# Designing a nanobody against a Thermoprotei dehydrogenase protein

The target was the D-isomer specific 2-hydroxyacid dehydrogenase catalytic domain-containing protein from Thermoprotei, possibly just one domain of it.

Target sequence: MIRVLITDKVHQSLIEVLEKNGFRVDYKPGIEASKLMKIIGEYDAIVVRSRTKVTREIIEAAKKLKLIARAGIGLDNIDLVAAR

Starting nanobody, numbered sequentially: QVQLVESGGGSVQAGGSLRLSCVASGDSSYIRQMGWFRQAPGKEREGVAALITRDGRTYYADSVKGRFTVSLDNAKNTVYLQMNSLKPEDTALYYCAAVFSSSKLNLNAGSFDYWGQGTQVTVSA

Structure prediction before any mutation:
Amino acid sequence: MIRVLITDKVHQSLIEVLEKNGFRVDYKPGIEASKLMKIIGEYDAIVVRSRTKVTREIIEAAKKLKLIARAGIGLDNIDLVAAR
Amino acid sequence: QVQLVESGGGSVQAGGSLRLSCVASGDSSYIRQMGWFRQAPGKEREGVAALITRDGRTYYADSVKGRFTVSLDNAKNTVYLQMNSLKPEDTALYYCAAVFSSSKLNLNAGSFDYWGQGTQVTVSA
């Protein structure tokens, strides 16, 4: 099952859409960078807004991360950035 | 961004009943699981009961099955713990906990991100 971490505040509708599509969603708005580094290795995708900086250090800790998505205005606008 | 406030604790004789309440406020509509934990002096915090908010599935520690019932009132954002047939070993500080995760139902304290201050339950022989 694809595991998605959401690190910034988003509308409930985004979470519901992801859940209906069979993703496991962990919603942790406001998560501290130090804690994010500890758990990011468990996730296949991360959804962020402007608050969460996906630094090189976080990417290196993200052993199986395949997708970085940025939630936009209205939460229907998601920009996708493939993780290296 | 969720506040949890427990109430309903107190002292009762063995065999008695208590009902704990936990009111969730703030971003409470994002909660996917709620649970009750307890900690007796000198012991580790242990899971008591948990509930999935969207479908009402419940899970209980073996030590409380048949005696305790967890339930949710979505309209009031309140989770309850009905404790019947109380025993002295149920004496503890009881905590309400919540998480926004759609993770599987469990009694692992590490799976919960939000915690109340606790309410004391004392059961005398």
């Amino acid at each position: 099952m694809i595991r998605v971490l959401i690190t910034d505040k988003v509308h409930q509708s985004l979470i519901e859409v992801l859940e209906k599509n069979g993703f496991r969603v962990d919603y942790k708005p406001g998560i501290e960078a130090s804690k994010l580094m500890k758990i990011i290795g468990e996730y296949d995708a991360i959804v962020v807004r402007s608050r969460t900086k996906v630094t090189r250090e976080i990417i290196e800790a993200a052993k199986k991360l395949k997708l970085i998505a940025r939630a936009g205005i209205g939460l229907d606008n998601i920009d996708l950035v493939a993780a290296r | 961004q969720v506040q949890l406030v427990e109430s309903g604790g107190g002292s009762v004789q063995a065999g008695g009943s208590l009902r704990l309440s936990c009111v969730a406020s703030g971003d409470s509509s994002y909660i996917r699981q709620m649970g009750w934990f307890r900690q007796a002096p000198g012991k580790e915090r242990e899971g008591v009961a948990a509930l999935i908010t969207r479908d009402g599935r419940t899970y209980y520690a073996d030590s409380v099955k048949g005696r305790f019932t967890v339930s949710l009132d979505n309209a009031k954002n309140t989770v309850y713990l009905q404790m019947n047939s109380l025993k002295p070993e149920d004496t503890a500080l009881y905590y309400c906990a919540a998480v926004f995760s759609s993770s599987k139902l469990n009694l692992n304290a590490g799976s919960f991100d939000y915690w109340g201050q606790g309410t004391q339950v004392t059961v005398s022989a």

No binding measurements enter this account; every structure and outcome is a prediction.

## The binder's CDR3 and CDR1 loops

The first candidate carried p.Gly110Asp in CDR3. Gly110 had no assignable partners, since the starting design could not be placed reliably on the target. Status of the replacement: predicted affinity about the same. Asp110 only grazed the target's Lys35, probably too lightly for their opposite charges to matter. The starting design remained the reference, the best so far.

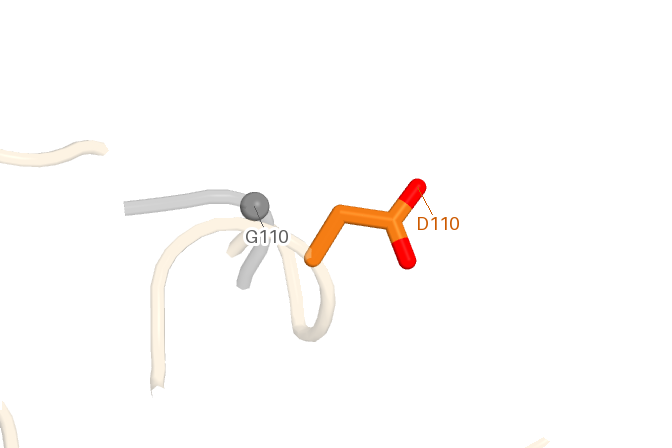
The p.Gly110Asp site, with no target residue near enough to draw; close-ups show old side chains in gray, new ones in orange and target residues in blue. Only one of the repeated predictions is pictured each time, with dashes for its possible hydrogen bonds; the text goes by what most predictions agree on, which may be fewer bonds.

Next came p.Tyr30Val in CDR1, where the old residue's contacts were equally uncertain. The mutant was expected to bind less avidly than the reference and was dropped. It too lacked a dependable pose, so contacts offered no explanation.

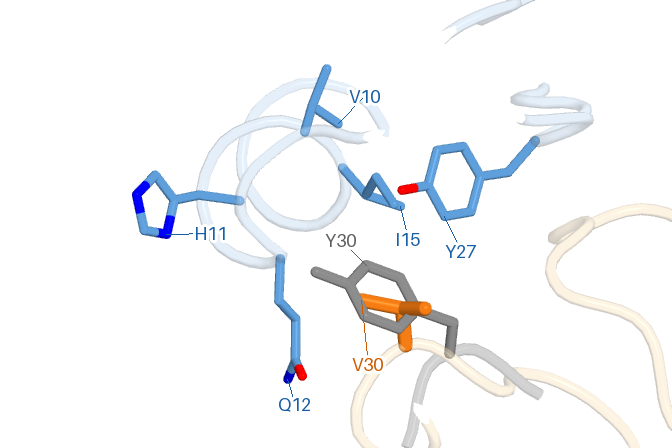
Position 30 in p.Tyr30Val, with target residues Val10, His11, Gln12, Ile15 and Tyr27.

With p.Lys104Pro, a CDR3 lysine of unknown contacts gave way to proline. In summary, this was a predicted improvement, and it became the reference. The complex now had a credible pose, with Pro104 resting against the target's Arg24. Proline may have stiffened the loop while removing a positive charge unwelcome beside arginine.

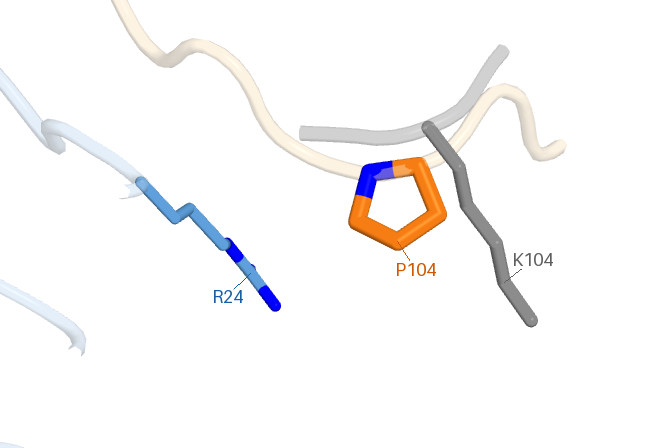
The p.Lys104Pro replacement beside the target's Arg24.

## Around the target's Gln12 and its 24–27 strand

The pair p.Tyr30Glu/p.Asp113Tyr changed both loops. In the reference, the binder's Tyr30 hydrogen-bonded to the backbone of target residues Val10 and Gln12 and lay against Gln12, Ile15 and Tyr27. The binder's Asp113 formed a salt bridge with Lys28. Basically, the pair pushed predicted binding sharply downward and was discarded. No reliable pose survived. Losing either the ring or the charge could have been responsible.

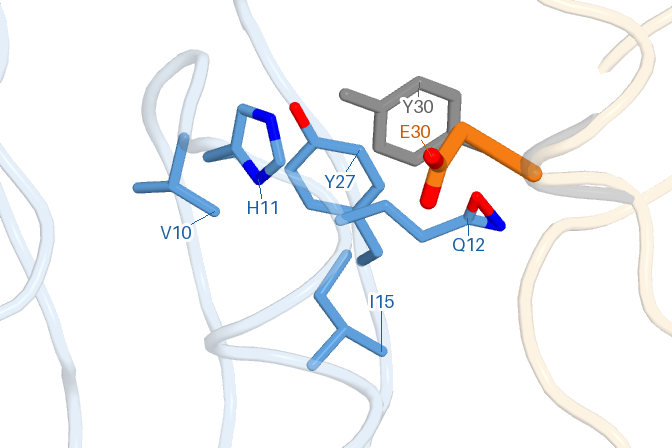
The p.Tyr30Glu replacement laid onto the earlier pose, with target residues Val10, Gln12, Ile15 and Tyr27.

A single replacement, p.Tyr30Ser, probed the same tyrosine, with its backbone hydrogen bonds and packing around Gln12. Introducing it decreased predicted affinity, and Tyr30 stayed. The pose again became uncertain. Serine has a hydroxyl too, but presumably could neither reach as far nor cover the same surface.

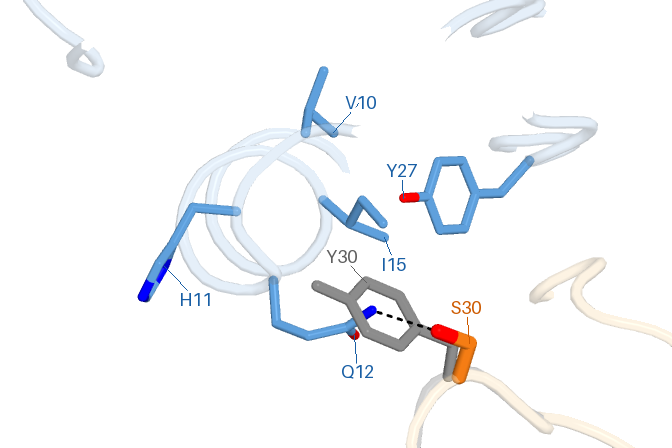
The p.Tyr30Ser replacement near the target's Val10, Gln12, Ile15 and Tyr27.

In CDR3, p.Ser101Phe replaced a serine that nestled against the target's Asp26 and hydrogen-bonded to it. The way I see it, this was a large predicted loss, and it went no further. The model found no convincing placement. Phenylalanine cannot supply that hydrogen bond, and its bulk probably crowded the strand.

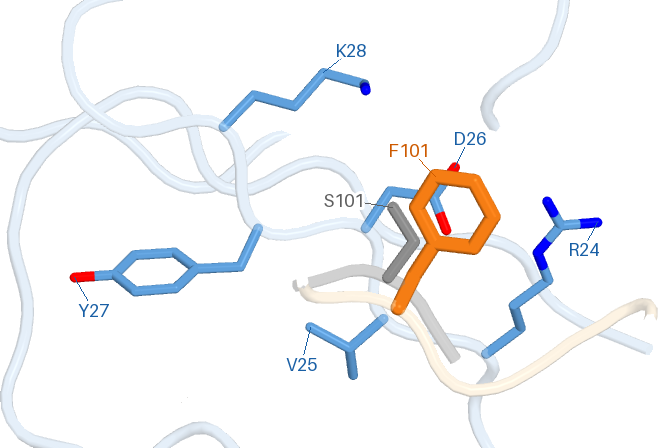
The p.Ser101Phe replacement beside the target's Arg24 through Lys28.

Then p.Tyr30Val was tried on the Pro104 reference, where the tyrosine touched the target's Val10, Gln12, Ile15 and Tyr27. Its status: predicted affinity greatly diminished, so it was rejected. The pose was lost, as with glutamate and serine. Hydrophobicity alone seemed insufficient at a site that apparently suited a long aromatic side chain with a polar tip.

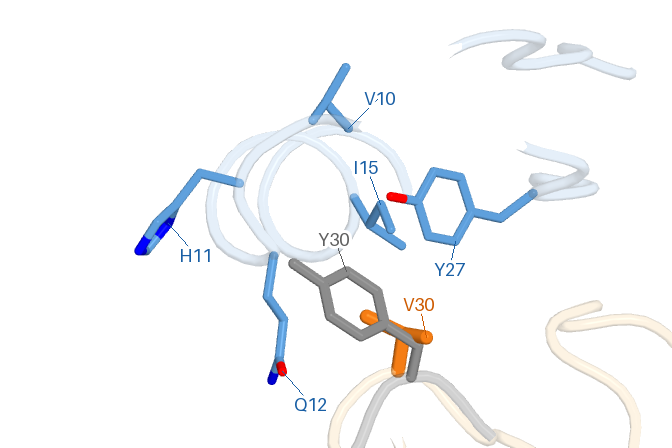
The p.Tyr30Val replacement in the Pro104 design, near the target's Val10, Gln12, Ile15 and Tyr27.

The binder's Phe100, which leaned on the target's Tyr27 and Pro29, was changed by p.Phe100Asn. This mutant was expected to bind far less avidly and was set aside. It had no trustworthy pose, plausibly because a small polar amide substitutes poorly for a ring lying against other rings.

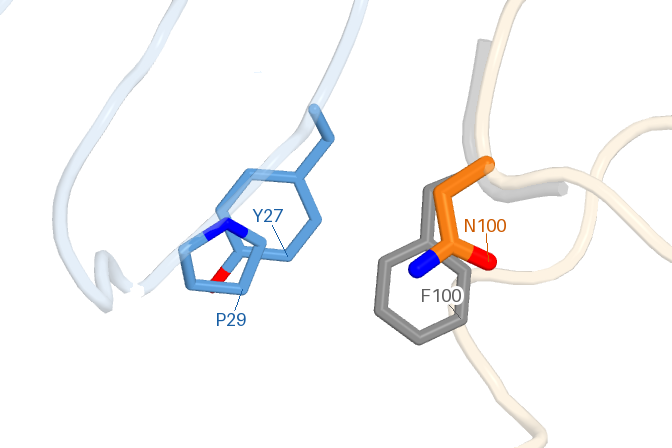
The p.Phe100Asn replacement next to the target's Tyr27 and Pro29.

With p.Phe100Trp, a larger aromatic replaced that same ring against Tyr27 and Pro29. The summary here was a major predicted setback, and Phe100 was retained. Again no pose was dependable. Taken with asparagine, this suggested a site selective for size and shape as well as nonpolar character.

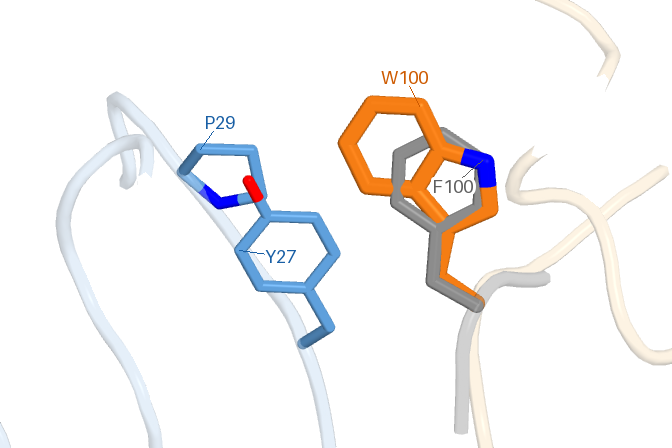
The p.Phe100Trp replacement next to the target's Tyr27 and Pro29.

## CDR3 from position 102 onward

The next candidate was p.Ser102Asn. The binder's Ser102 hydrogen-bonded to the target's Glu19, touched Arg24 and paired backbone to backbone with Val25. In essence, the replacement pushed predicted binding strongly upward, giving a new reference.

Asn102 kept the Val25 pairing, lay against Glu19 and Arg24, and added hydrogen bonds to the backbone of Phe23 and Val25. Elsewhere, the binder's Phe100 gained backbone pairing with Tyr27, Arg32 hydrogen-bonded to Gln12, and Ser103 settled against Arg24. An amide can both donate and accept hydrogen bonds, which likely helped fasten CDR3 along the strand's edge.

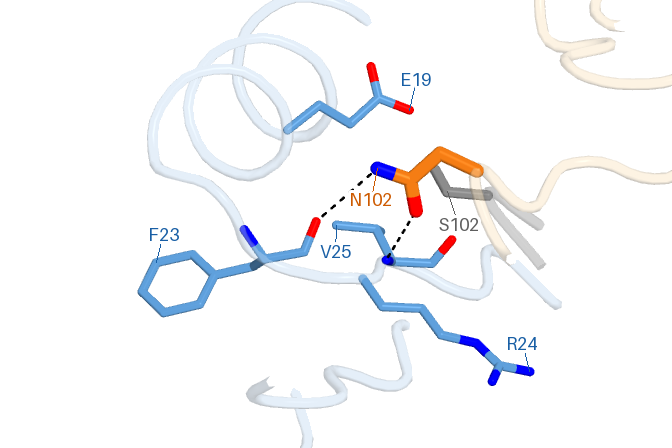
The p.Ser102Asn replacement with the target's Glu19, Phe23, Arg24 and Val25.

Next door, p.Ser103Gly removed the side chain that sat against the target's Arg24. Introducing it increased predicted affinity, and it was carried forward. Gly103 scarcely reached Arg24, while the binder's Asn102 stopped packing on Arg24 and its Arg32 on Glu19. These lost contacts did not explain the gain; perhaps glycine eased a strained turn before Pro104.

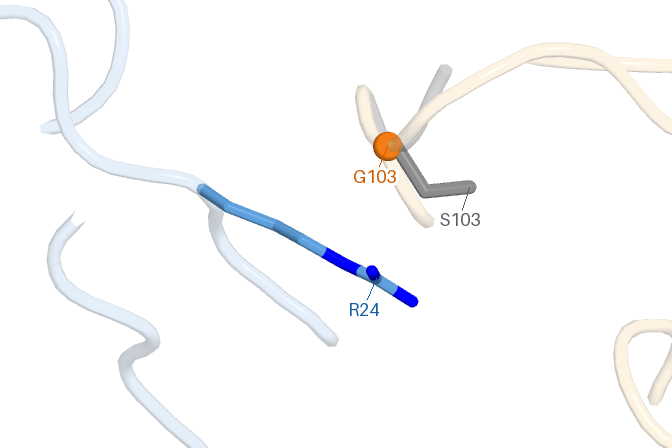
The p.Ser103Gly replacement beside the target's Arg24.

The combination p.Leu107Ile/p.Ser111Asp altered CDR3 residues that had no persistent contact with the target. I read it as a predicted gain, and both replacements joined the reference. Neither new residue touched the target consistently. An effect on loop shape or overall charge was possible, but neither replacement could be credited individually.

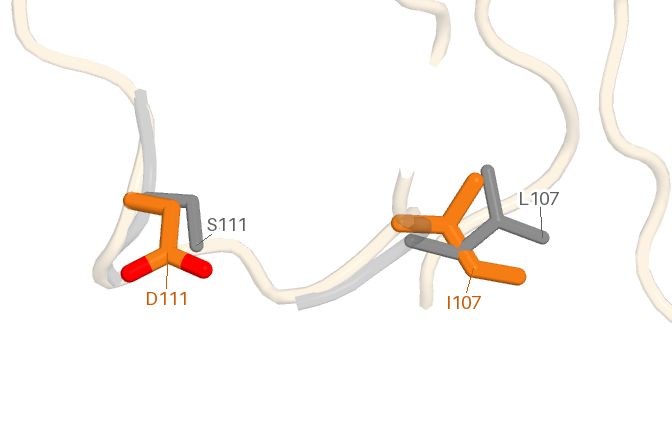
The p.Leu107Ile/p.Ser111Asp sites, with no target residue near enough to draw.

## The target's Gln12–Glu19 helix and neighboring strand

In p.Ser29Gly/p.Asn102Ser, the binder gave up a CDR1 serine that hydrogen-bonded to Gln12 through both side chain and backbone. It also gave up the asparagine that lay against Glu19 and bonded to the Phe23 and Val25 backbone. Status of the pair: predicted affinity much diminished, leaving the reference as it was.

Gly29 kept only the backbone bond to Gln12. Ser102 still engaged Glu19 and Val25 but missed Phe23. The binder also lost Arg54's salt bridge to Glu16 and Phe100's backbone pairing with Tyr27. The earlier result at 102 made that reversal a likely contributor, although Gly29 was never tested alone.

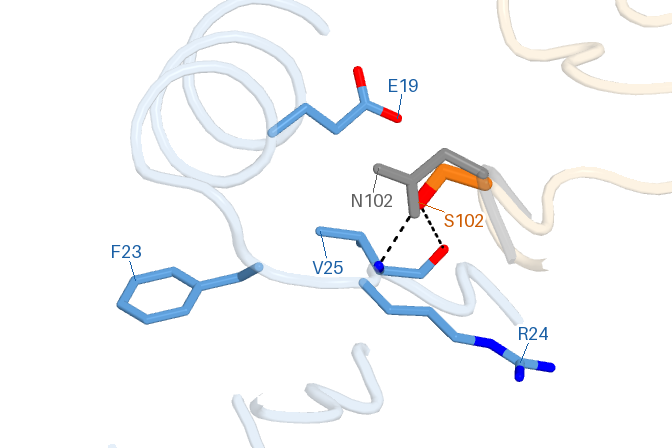
The p.Asn102Ser replacement with the target's Glu19, Phe23, Arg24 and Val25.

Another candidate, p.Gly103Arg, put a long charged side chain where glycine had just brushed the target's Arg24. The mutant was expected to bind much less avidly and was not kept. Arg103 made a salt bridge with Asp26 but pressed against the like-charged Arg24. The binder's Tyr30 gained a hydrogen bond to the Gln12 backbone, while Arg54 lost its bridge to Glu16. Repulsion and reduced loop freedom probably outweighed the added contacts.

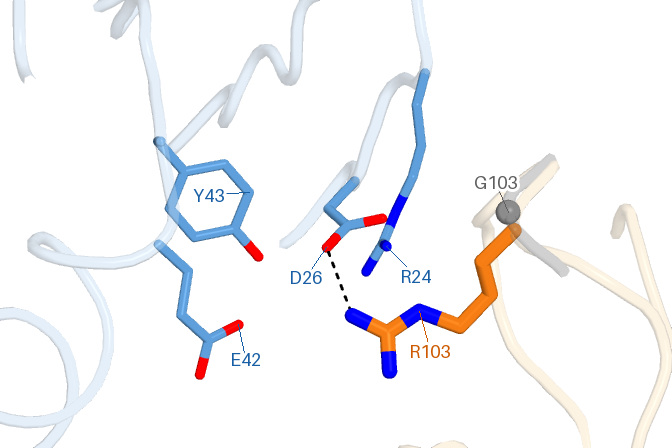
The p.Gly103Arg replacement among the target's Arg24, Asp26, Glu42 and Tyr43.

In CDR1, p.Arg32Lys exchanged an arginine that hydrogen-bonded to the target's Gln12 and formed a salt bridge with Glu19. In summary, it was a predicted setback, so Arg32 stayed. Lys32 held the Glu19 bridge but not the Gln12 bond, and Arg54 in CDR2 lost its bridges to Glu16 and Glu19. Arginine's broad guanidinium group seemed to span the helix in a way that lysine's amine could not.

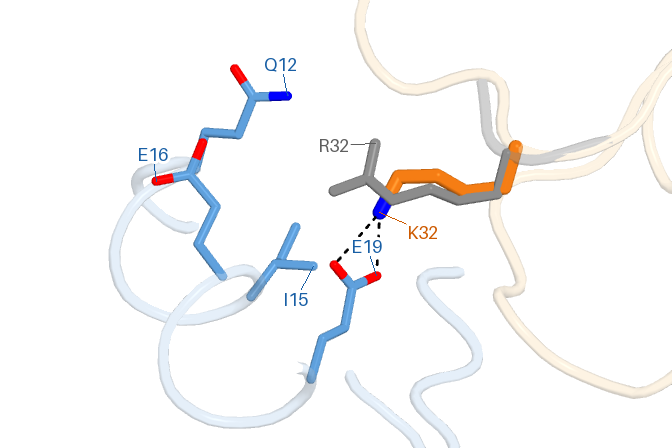
The p.Arg32Lys replacement facing the target's Gln12, Ile15, Glu16 and Glu19.

With p.Ser29Gln, a longer polar residue replaced the serine hydrogen-bonded to the target's Gln12. Basically, it moved predicted binding almost nowhere, and the reference stood. Gln29 made only glancing contact with Gln12. The binder's Tyr30 lost its bond to the Val10 backbone, and Arg32 its bond to Gln12. These losses left the neutral outcome unexplained, though they suggested some slack around Gln12.

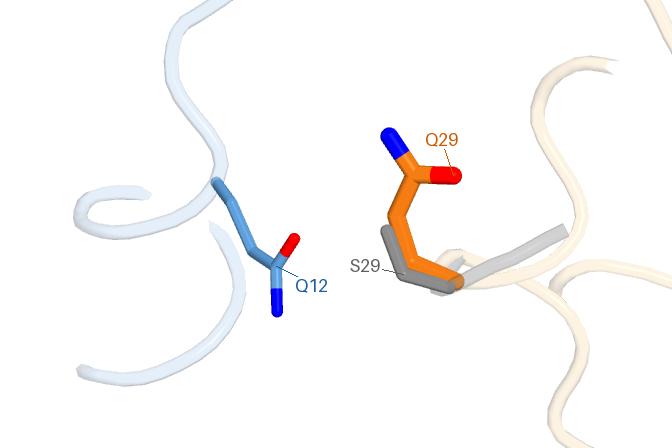
The p.Ser29Gln replacement beside the target's Gln12.

## The whole interface

The best design combined p.Ser102Asn/p.Ser103Gly/p.Lys104Pro/p.Leu107Ile/p.Ser111Asp, all in CDR3. It had a confidently modelled interface and was predicted to bind far better than the starting nanobody.

Final sequence: QVQLVESGGGSVQAGGSLRLSCVASGDSSYIRQMGWFRQAPGKEREGVAALITRDGRTYYADSVKGRFTVSLDNAKNTVYLQMNSLKPEDTALYYCAAVFSNGPLNINAGDFDYWGQGTQVTVSA

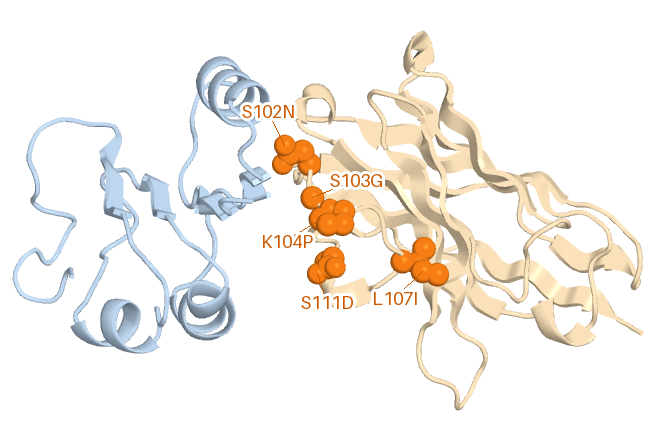
The final complex, with the target pale blue, the binder pale orange and side chains that differ from the start as orange spheres.

Along the target's strand, the predictions favored a closely fitted CDR3: phenylalanine at 100 against Tyr27, small polar serine at 101 for Asp26, and asparagine at 102 for the Phe23 and Val25 backbone. Beside Arg24, they preferred glycine at 103 and proline at 104. Ile107 and Asp111 were favored as a pair, without steady target contact.

On the helix side, they favored tyrosine at 30 against Gln12, Ile15 and Tyr27, and arginine at 32 for Gln12 and Glu19. Position 29 accepted serine or glutamine. The binder's Arg54 met Glu16 and Glu19, and its Asp113 met Lys28 and Lys35, though neither was varied alone.

The predictions argued against shrinking Tyr30, resizing Phe100, adding bulk at 101, swapping Arg32 for lysine, or placing positive charge beside the target's Arg24.